# Reshaping a minibinder against a bacterial pyrophosphokinase

The target is bacterial 2-amino-4-hydroxy-6-hydroxymethyldihydropteridine pyrophosphokinase.

Target sequence: MDVDTVSRPADFSRRAVALGIGSNLGSRIDHMRTAARRLERSLLAEVRYSRVYETRPARGLEQPPYLNACCVGWTRNEPESLLDSLKQLEWLAGRDPHAPRFASRPLDLDILLYASEVVATPRLTIPHASLPERAFVLVPLAEIAGGWEHPGLGRSIGDLAADIDPTGVRVTSLAVRGGS

Starting minibinder: STLEEVKRKLKERLIEHRRRFPDFDVEIADLSDEEKRNFGKNQMGFTDEDEIDMVARYLREEGVKDKDHLLRLLQ

Co-folded model of the target and the binder:
């Protein structure tokens, strides 16, 4: 809502971006809070966060439950440069860049949306390919970006979230920033 | 490896990392002990465990604040 809808961007060199934030290894909320501070330091301005949800991993995977949240903010980084910086933050938190797919992770940072852009390169897909399929992304994202239109589907995030089965996505009392 | 050899590698790799990731800015003073090790391993590319420990110890003992401060300390 607030990133896209109420006022024109004051600085056209900035782009609106939505990120997914997740952790299922170690002190999960501390990893997310540390990531939020680092995002705000150098990558995003005027950041707003969803509530924190706990979710079960995908069927067939034996991993601890995730904490998931989303954020929206403004970036001056191009999509590929933003991706590079996010990967560096994940690796700093202890994610193994050579780990197998589906390994438990101290920190996941995903680019969900980047303005109204569609990006399709070998390294980067925006909107995130899993976005319309995953309640653990759509539910928190709709809290802070319900009016944002998915450029590939022509539907708002709020509408996508209303259609998805939210089973297994449970709100917590935790917060990424502010409160406890 | 000696501390001088580790510092030389660290300088070279820090310069390269800054070129590759100019927008990556994290306060080194804010890194946990484990994250200081991860910085040496994942950002600076050290693979030898003794060298990784030496990097983490150096960052801590010198009170390194950020990448600019580190580069100044390394010459």
């Amino acid at each position: 809502m607030d990133v896209d809808t109420v006022s024109r961007p004051a600085d056209f060199s900035r782009r609106a971006v939505a990120l997914g934030i997740g952790s299922n290894l170690g002190s999960r909320i501390d990893h997310m809070r540390t990531a939020a501070r680092r995002l705000e330091r150098s990558l995003l301005a005027e950041v707003r966060y969803s509530r924190v949800y706990e979710t079960r991993p995908a069927r067939g995977l034996e991993q601890p439950p995730y904490l998931n949240a989303c954020c929206v903010g403004w970036t001056r980084n191009e999509p590929e440069s933003l991706l590079d910086s996010l990967k560096q933050l994940e690796w700093l938190a202890g994610r193994d860049p050579h780990a197998p797919r589906f390994a438990s992770r101290p920190l996941d940072l995903d680019i969900l949306l980047y303005a109204s852009e569609v990006v399709a390169t070998p390294r980067l897909t925006i909107p995130h390919a899993s976005l319309p399929e995953r309640a653990f992304v759509l539910v928190p994202l709709a809290e802070i970006a319900g009016g944002w239109e998915h450029p590939g589907l022509g539907r708002s995030i709020g509408d996508l979230a209303a259609d998805i089965d939210p089973t297994g996505v449970r709100v917590t009392s935790l917060a990424v920033r502010g409160g406890s | 490896s000696t501390l001088e050899e580790v510092k030389r590698k660290l300088k070279e790799r820090l310069i390269e990392h800054r070129r590759r990731f100019p927008d990556f800015d994290v306060e080194i003073a804010d890194l946990s002990d484990e994250e200081k090790r991860n910085f040496g391993k994942n950002q600076m590319g050290f693979t030898d465990e003794d060298e990784i420990d030496m990097v983490a110890r150096y960052l801590r003992e010198e009170g390194v604040k950020d990448k600019d401060h580190l580069l100044r300390l390394l010459q």

All structures and binding effects here are computed predictions that only experiments could confirm.

## The binder's loop and second helix

The first design changes binder phenylalanine 24 to asparagine, glutamate 27 to tyrosine and asparagine 42 to isoleucine. Basically, this pushes predicted binding sharply downward. Beforehand, Phe24 rests on target Gln88 and Leu89, Glu27 forms a salt bridge with target Arg41, and Asn42 hydrogen-bonds to the backbone of target Trp91. The variant has no reliable modelled placement, and no single substitution can be blamed.

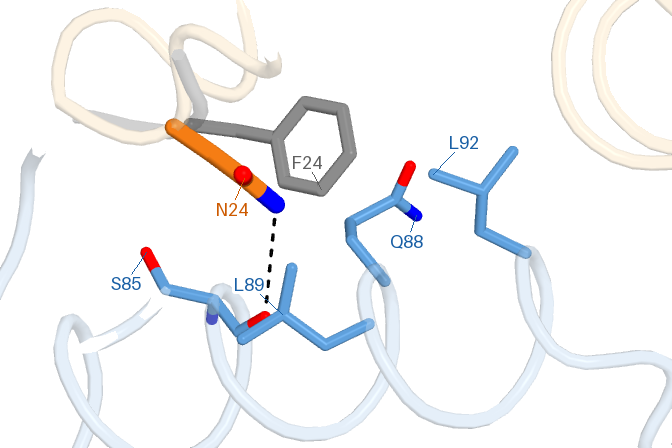
Phenylalanine 24 to asparagine, with the old side chain gray, the new one orange, and target Ser85, Gln88, Leu89 and Leu92 blue. In every panel, a dashed line is a polar contact in that particular model; some don't hold up in repeat predictions, and the text doesn't count them.

Should asparagine 38 to arginine be adopted, the target is expected to be held far more weakly. Asn38, in the binder's second helix, lies against target Leu92 and hydrogen-bonds to its backbone. A long, charged arginine may suit this spot poorly, though the new complex is too uncertain to show why.

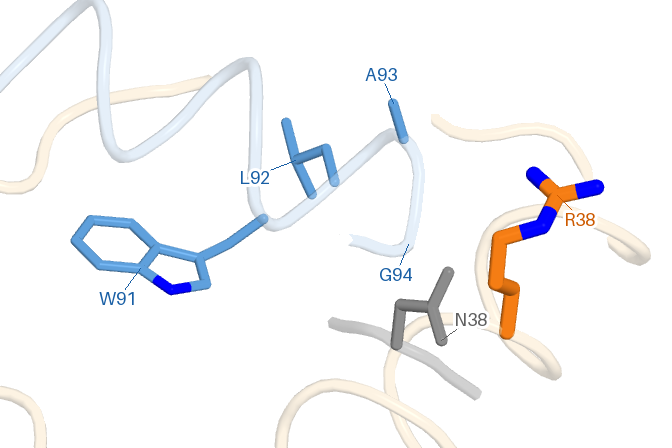
Asparagine 38 to arginine, with target Trp91 through Gly94.

If phenylalanine 24 is changed to tyrosine, binding is predicted to be better. This loop residue keeps its ring against target Gln88 and Leu89 and now also reaches Ser85. The added hydroxyl probably extends the fit while preserving aromatic packing. This becomes the working design.

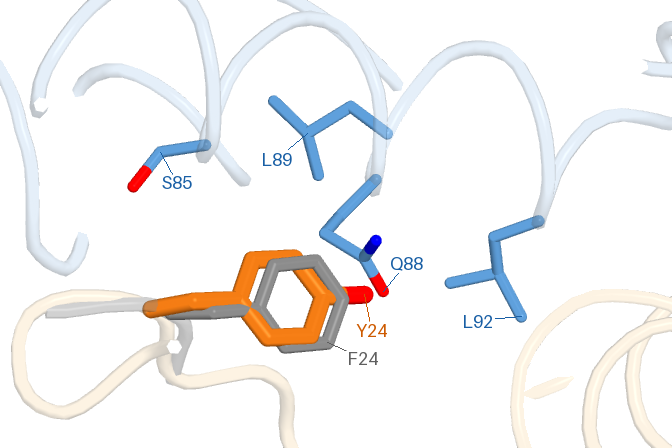
Phenylalanine 24 to tyrosine, with target Ser85, Gln88, Leu89 and Leu92.

Changing valine 26 to tryptophan and asparagine 42 to phenylalanine seems to hurt predicted binding. In the loop, Trp26 still touches target Leu92 but loses Arg38. Binder Phe42 spreads over target Trp91, Gly94, Asp96 and Pro97, yet its ring cannot make asparagine's backbone hydrogen bond. Binder Asp23 also stops packing against target Asn77. Broader coverage apparently fails to repay these losses.

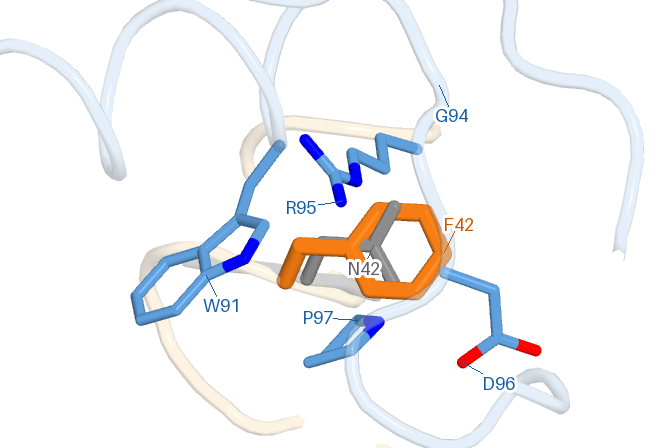
Asparagine 42 to phenylalanine, with target Trp91 and Gly94 through Pro97.

Here tyrosine 24 to phenylalanine, together with phenylalanine 39 to valine, greatly lowers predicted binding. Binder Tyr24 reaches target Ser85 and binder Phe39 only grazes target Leu92, but the variant has no dependable placement. Since it differs from the starting sequence only at position 39, that ring probably matters more than its light contact suggests, perhaps by supporting the second helix.

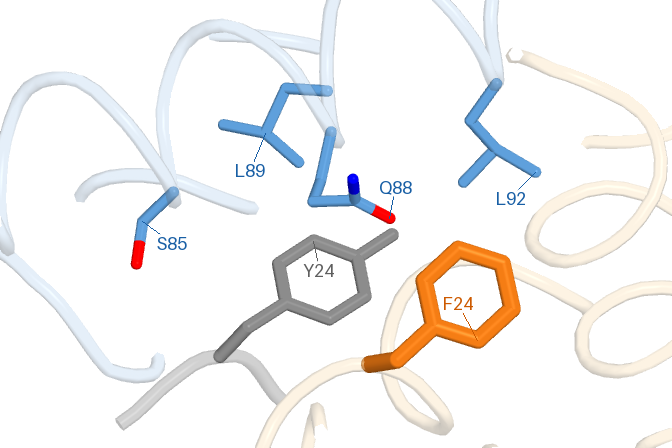
Tyrosine 24 to phenylalanine, overlaid on the earlier design's pose, with target Ser85, Gln88, Leu89 and Leu92.

Following asparagine 38 to arginine, now alongside Tyr24, predicted binding is greatly reduced. The asparagine's hold on target Leu92 again gives way to an uncertain complex, so the improved loop does not rescue this substitution.

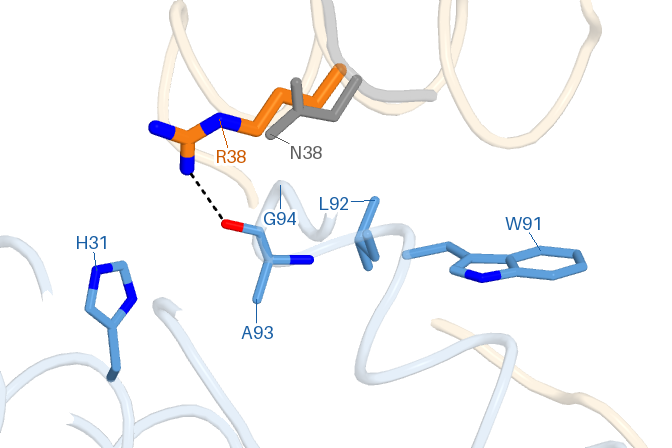
Asparagine 38 to arginine, with target His31 and Trp91 through Gly94.

## Around target Arg41, Gln88 and Leu92

The next design changes aspartate 25 to leucine, glutamate 27 to glutamine and aspartate 30 to lysine, all in the binder's loop. Basically, these push predicted binding steeply downward. Asp25 and Glu27 both pair with target Arg41, while Asp30 brushes target Arg38. No trustworthy placement emerges afterward, but removing these acids and adding a positive charge plausibly spoils the attraction to the target's arginines.

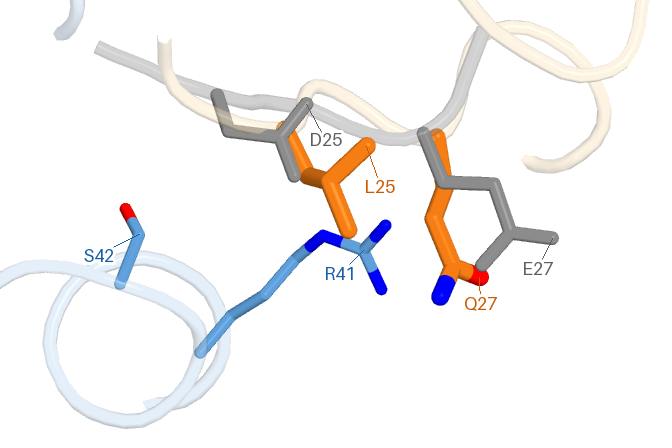
Aspartate 25 to leucine and glutamate 27 to glutamine, overlaid on the earlier design's pose, with target Arg41 and Ser42.

Should glycine 40 to alanine and glutamine 43 to threonine be adopted, the target is expected to be held more tightly. Ala40 makes no lasting target contact, and Thr43 gives up hydrogen bonds to target Gln88, only skimming Trp91 and Leu92. Elsewhere, binder Phe21, Asn38 and Phe39 gain packing against target Trp91, Gly94 and Leu92 respectively, while binder Asp25 lets go of target Arg41 and Ser42. Alanine may steady the second helix, and the smaller threonine may let it settle closer, but their effects cannot be separated. Both enter the working design.

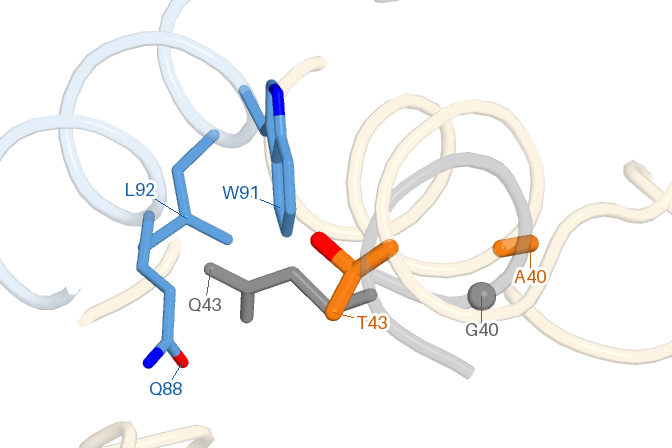
Glutamine 43 to threonine and glycine 40 to alanine, with target Gln88, Trp91 and Leu92.

If asparagine 38 to aspartate, phenylalanine 39 to serine and asparagine 42 to aspartate are combined, binding is predicted to be far poorer. The asparagines hydrogen-bond to the target backbone at Leu92, Trp91 and Arg95, and binder Phe39 leans on target Leu92. Aspartate cannot donate such bonds and serine offers little hydrophobic surface, which may explain why the variant finds no convincing placement.

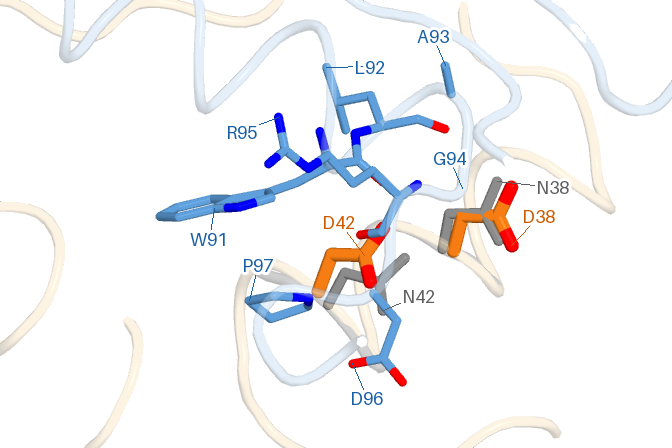
Asparagines 38 and 42 to aspartate, overlaid on the earlier design's pose, with target Trp91 through Pro97.

The methionine 54 to glutamine change seems to do essentially nothing to predicted binding. Neither side chain, in the binder's third helix, makes a persistent target contact. The working design keeps methionine.

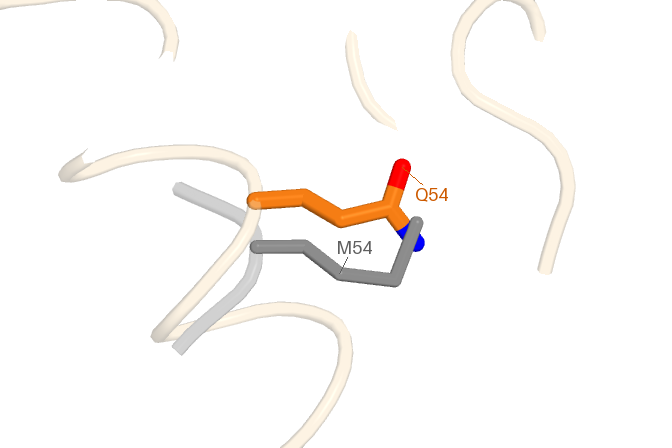
Methionine 54 to glutamine, with no target residue near enough to draw.

Here glutamate 27 to aspartate, with threonine 43 to asparagine, lowers predicted binding. The shorter Asp27 keeps the salt bridge to target Arg41 but no longer packs against it. Binder Asn43 restores hydrogen bonds to target Gln88, while binder Phe21 loses target Trp91 and binder Tyr24 loses target Ser85. Added hydrogen bonds apparently need not outweigh lost packing.

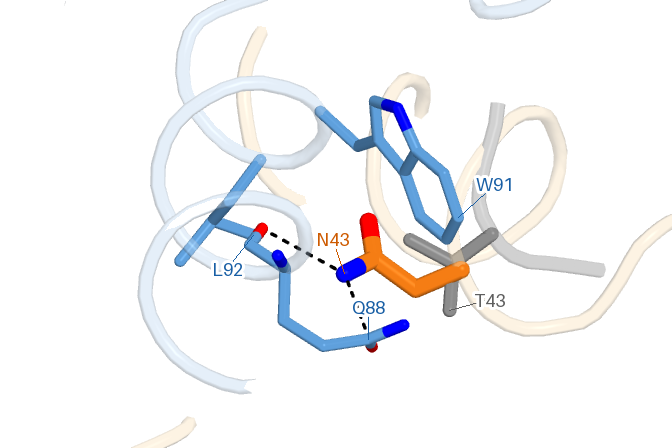
Threonine 43 to asparagine, with target Gln88, Trp91 and Leu92.

## The binder's helices and the surface around target Trp91

Following isoleucine 15 to glutamate, asparagine 38 to arginine and asparagine 42 to isoleucine, predicted binding is much reduced. Position 15, in the first helix, has no stable target contact either way. Binder Arg38 retains asparagine's contacts, including the backbone hydrogen bond, so these do not explain arginine's poor showing. Binder Ile42 still touches target Trp91 but loses Pro97 and the backbone hydrogen bonds, which may contribute.

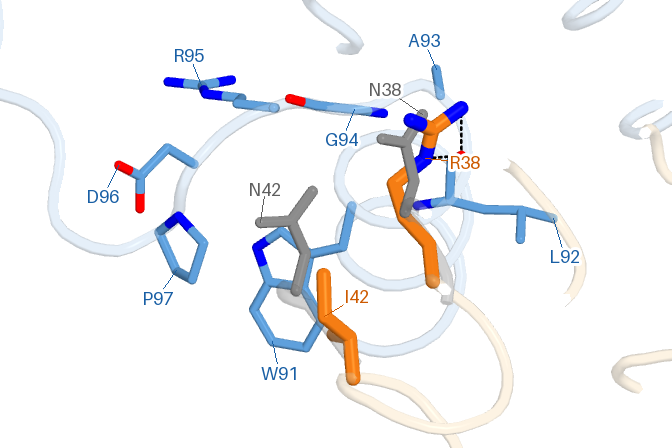
Asparagine 38 to arginine and asparagine 42 to isoleucine, with target Trp91 through Pro97.

Basically, changing arginine 57 to glutamate, lysine 67 to aspartate and aspartate 68 to glutamate pushes predicted binding upward. These positions, in the binder's third and fourth helices, make no sustained target contact before or after. Binder Tyr24 gains packing against target Ser42, but contacts alone explain little. A more negative binder may better complement the site's arginines at a distance. All three substitutions join the working design.

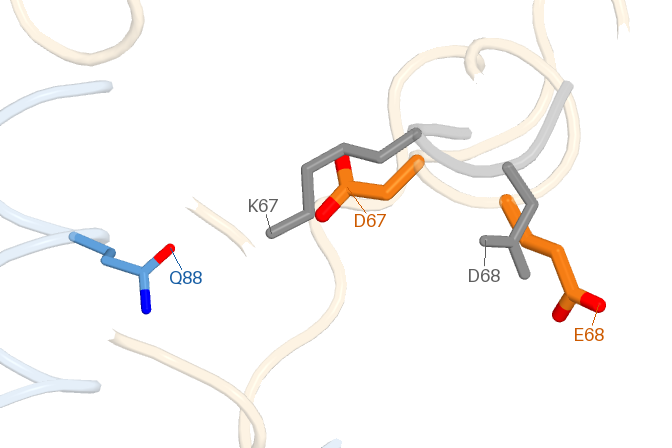
Lysine 67 to aspartate and aspartate 68 to glutamate, with target Gln88.

Should arginine 18 to methionine, leucine 31 to methionine and asparagine 38 to arginine be adopted, the target is expected to be held much more weakly. Binder Arg18, in the first helix, has no regular target partner, whereas Leu31 in the loop and Asn38 both meet target Leu92. The new complex is too uncertain to interpret, though arginine at 38 is already damaging alone in earlier designs.

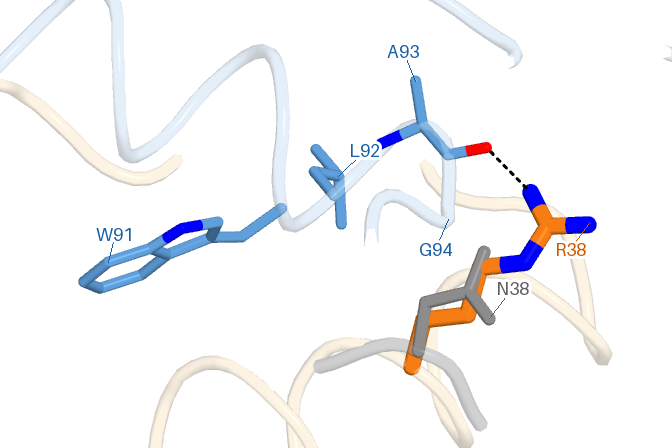
Asparagine 38 to arginine, with target Trp91, Leu92, Ala93 and Gly94.

If aspartate 23 to asparagine and asparagine 42 to histidine are combined, binding is predicted to be much poorer. In the loop, Asn23 trades a hydrogen bond to target Ser81 for glancing contacts. Binder His42 stays against target Trp91 and Pro97 but lacks the backbone hydrogen bond. Either loss could matter, and binder Asp25 regaining target Arg41 does not compensate.

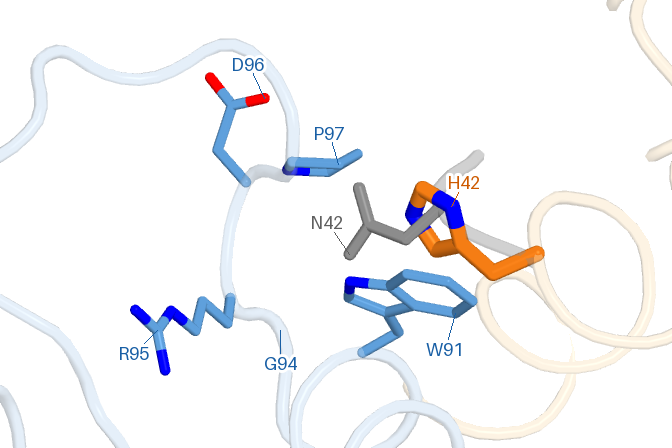
Asparagine 42 to histidine, with target Trp91 and Gly94 through Pro97.

## The whole interface

The best design carries phenylalanine 24 to tyrosine, glycine 40 to alanine, glutamine 43 to threonine, arginine 57 to glutamate, lysine 67 to aspartate and aspartate 68 to glutamate. Its predicted binding is far better than the starting design's, and its interface is modelled with confidence.

Final sequence: STLEEVKRKLKERLIEHRRRFPDYDVEIADLSDEEKRNFAKNTMGFTDEDEIDMVAEYLREEGVKDDEHLLRLLQ

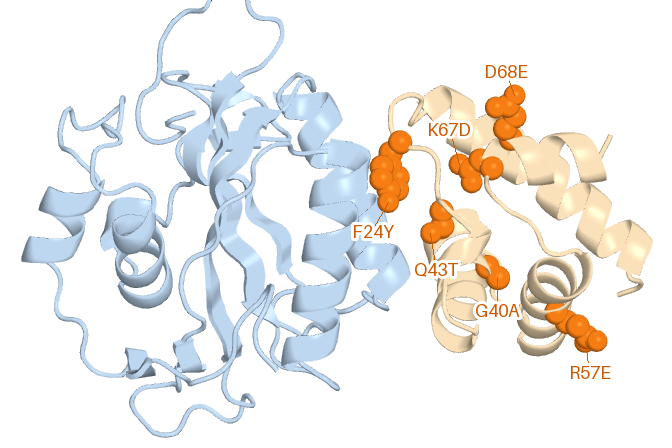
The final complex, with the target pale blue, the binder pale orange and the substituted side chains as orange spheres.

The predictions favor a binder that surrounds target Leu92 with hydrophobic side chains, here Val26, Leu31 and Phe39, and sets the aromatic rings of Phe21 and Tyr24 against target Gln88. Tyrosine at 24 is the only gain traced to a single substitution. Binder His17 and Asp23 add hydrogen bonds to target Gln88 and Ser81, and the binder's acidic Glu27, Asp30 and Glu35 meet the target's cluster of Arg37, Arg38 and Arg41.

In the second helix, the predictions favor small neutral amides, Asn38 and Asn42, that hydrogen-bond to the target backbone, although position 42 is never varied alone. They also favor Ala40 and Thr43 as a pair, and Glu57, Asp67 and Glu68 as a group. They weigh against arginine at 38, small side chains at 39, replacing Asn42 and stripping the loop of its acids.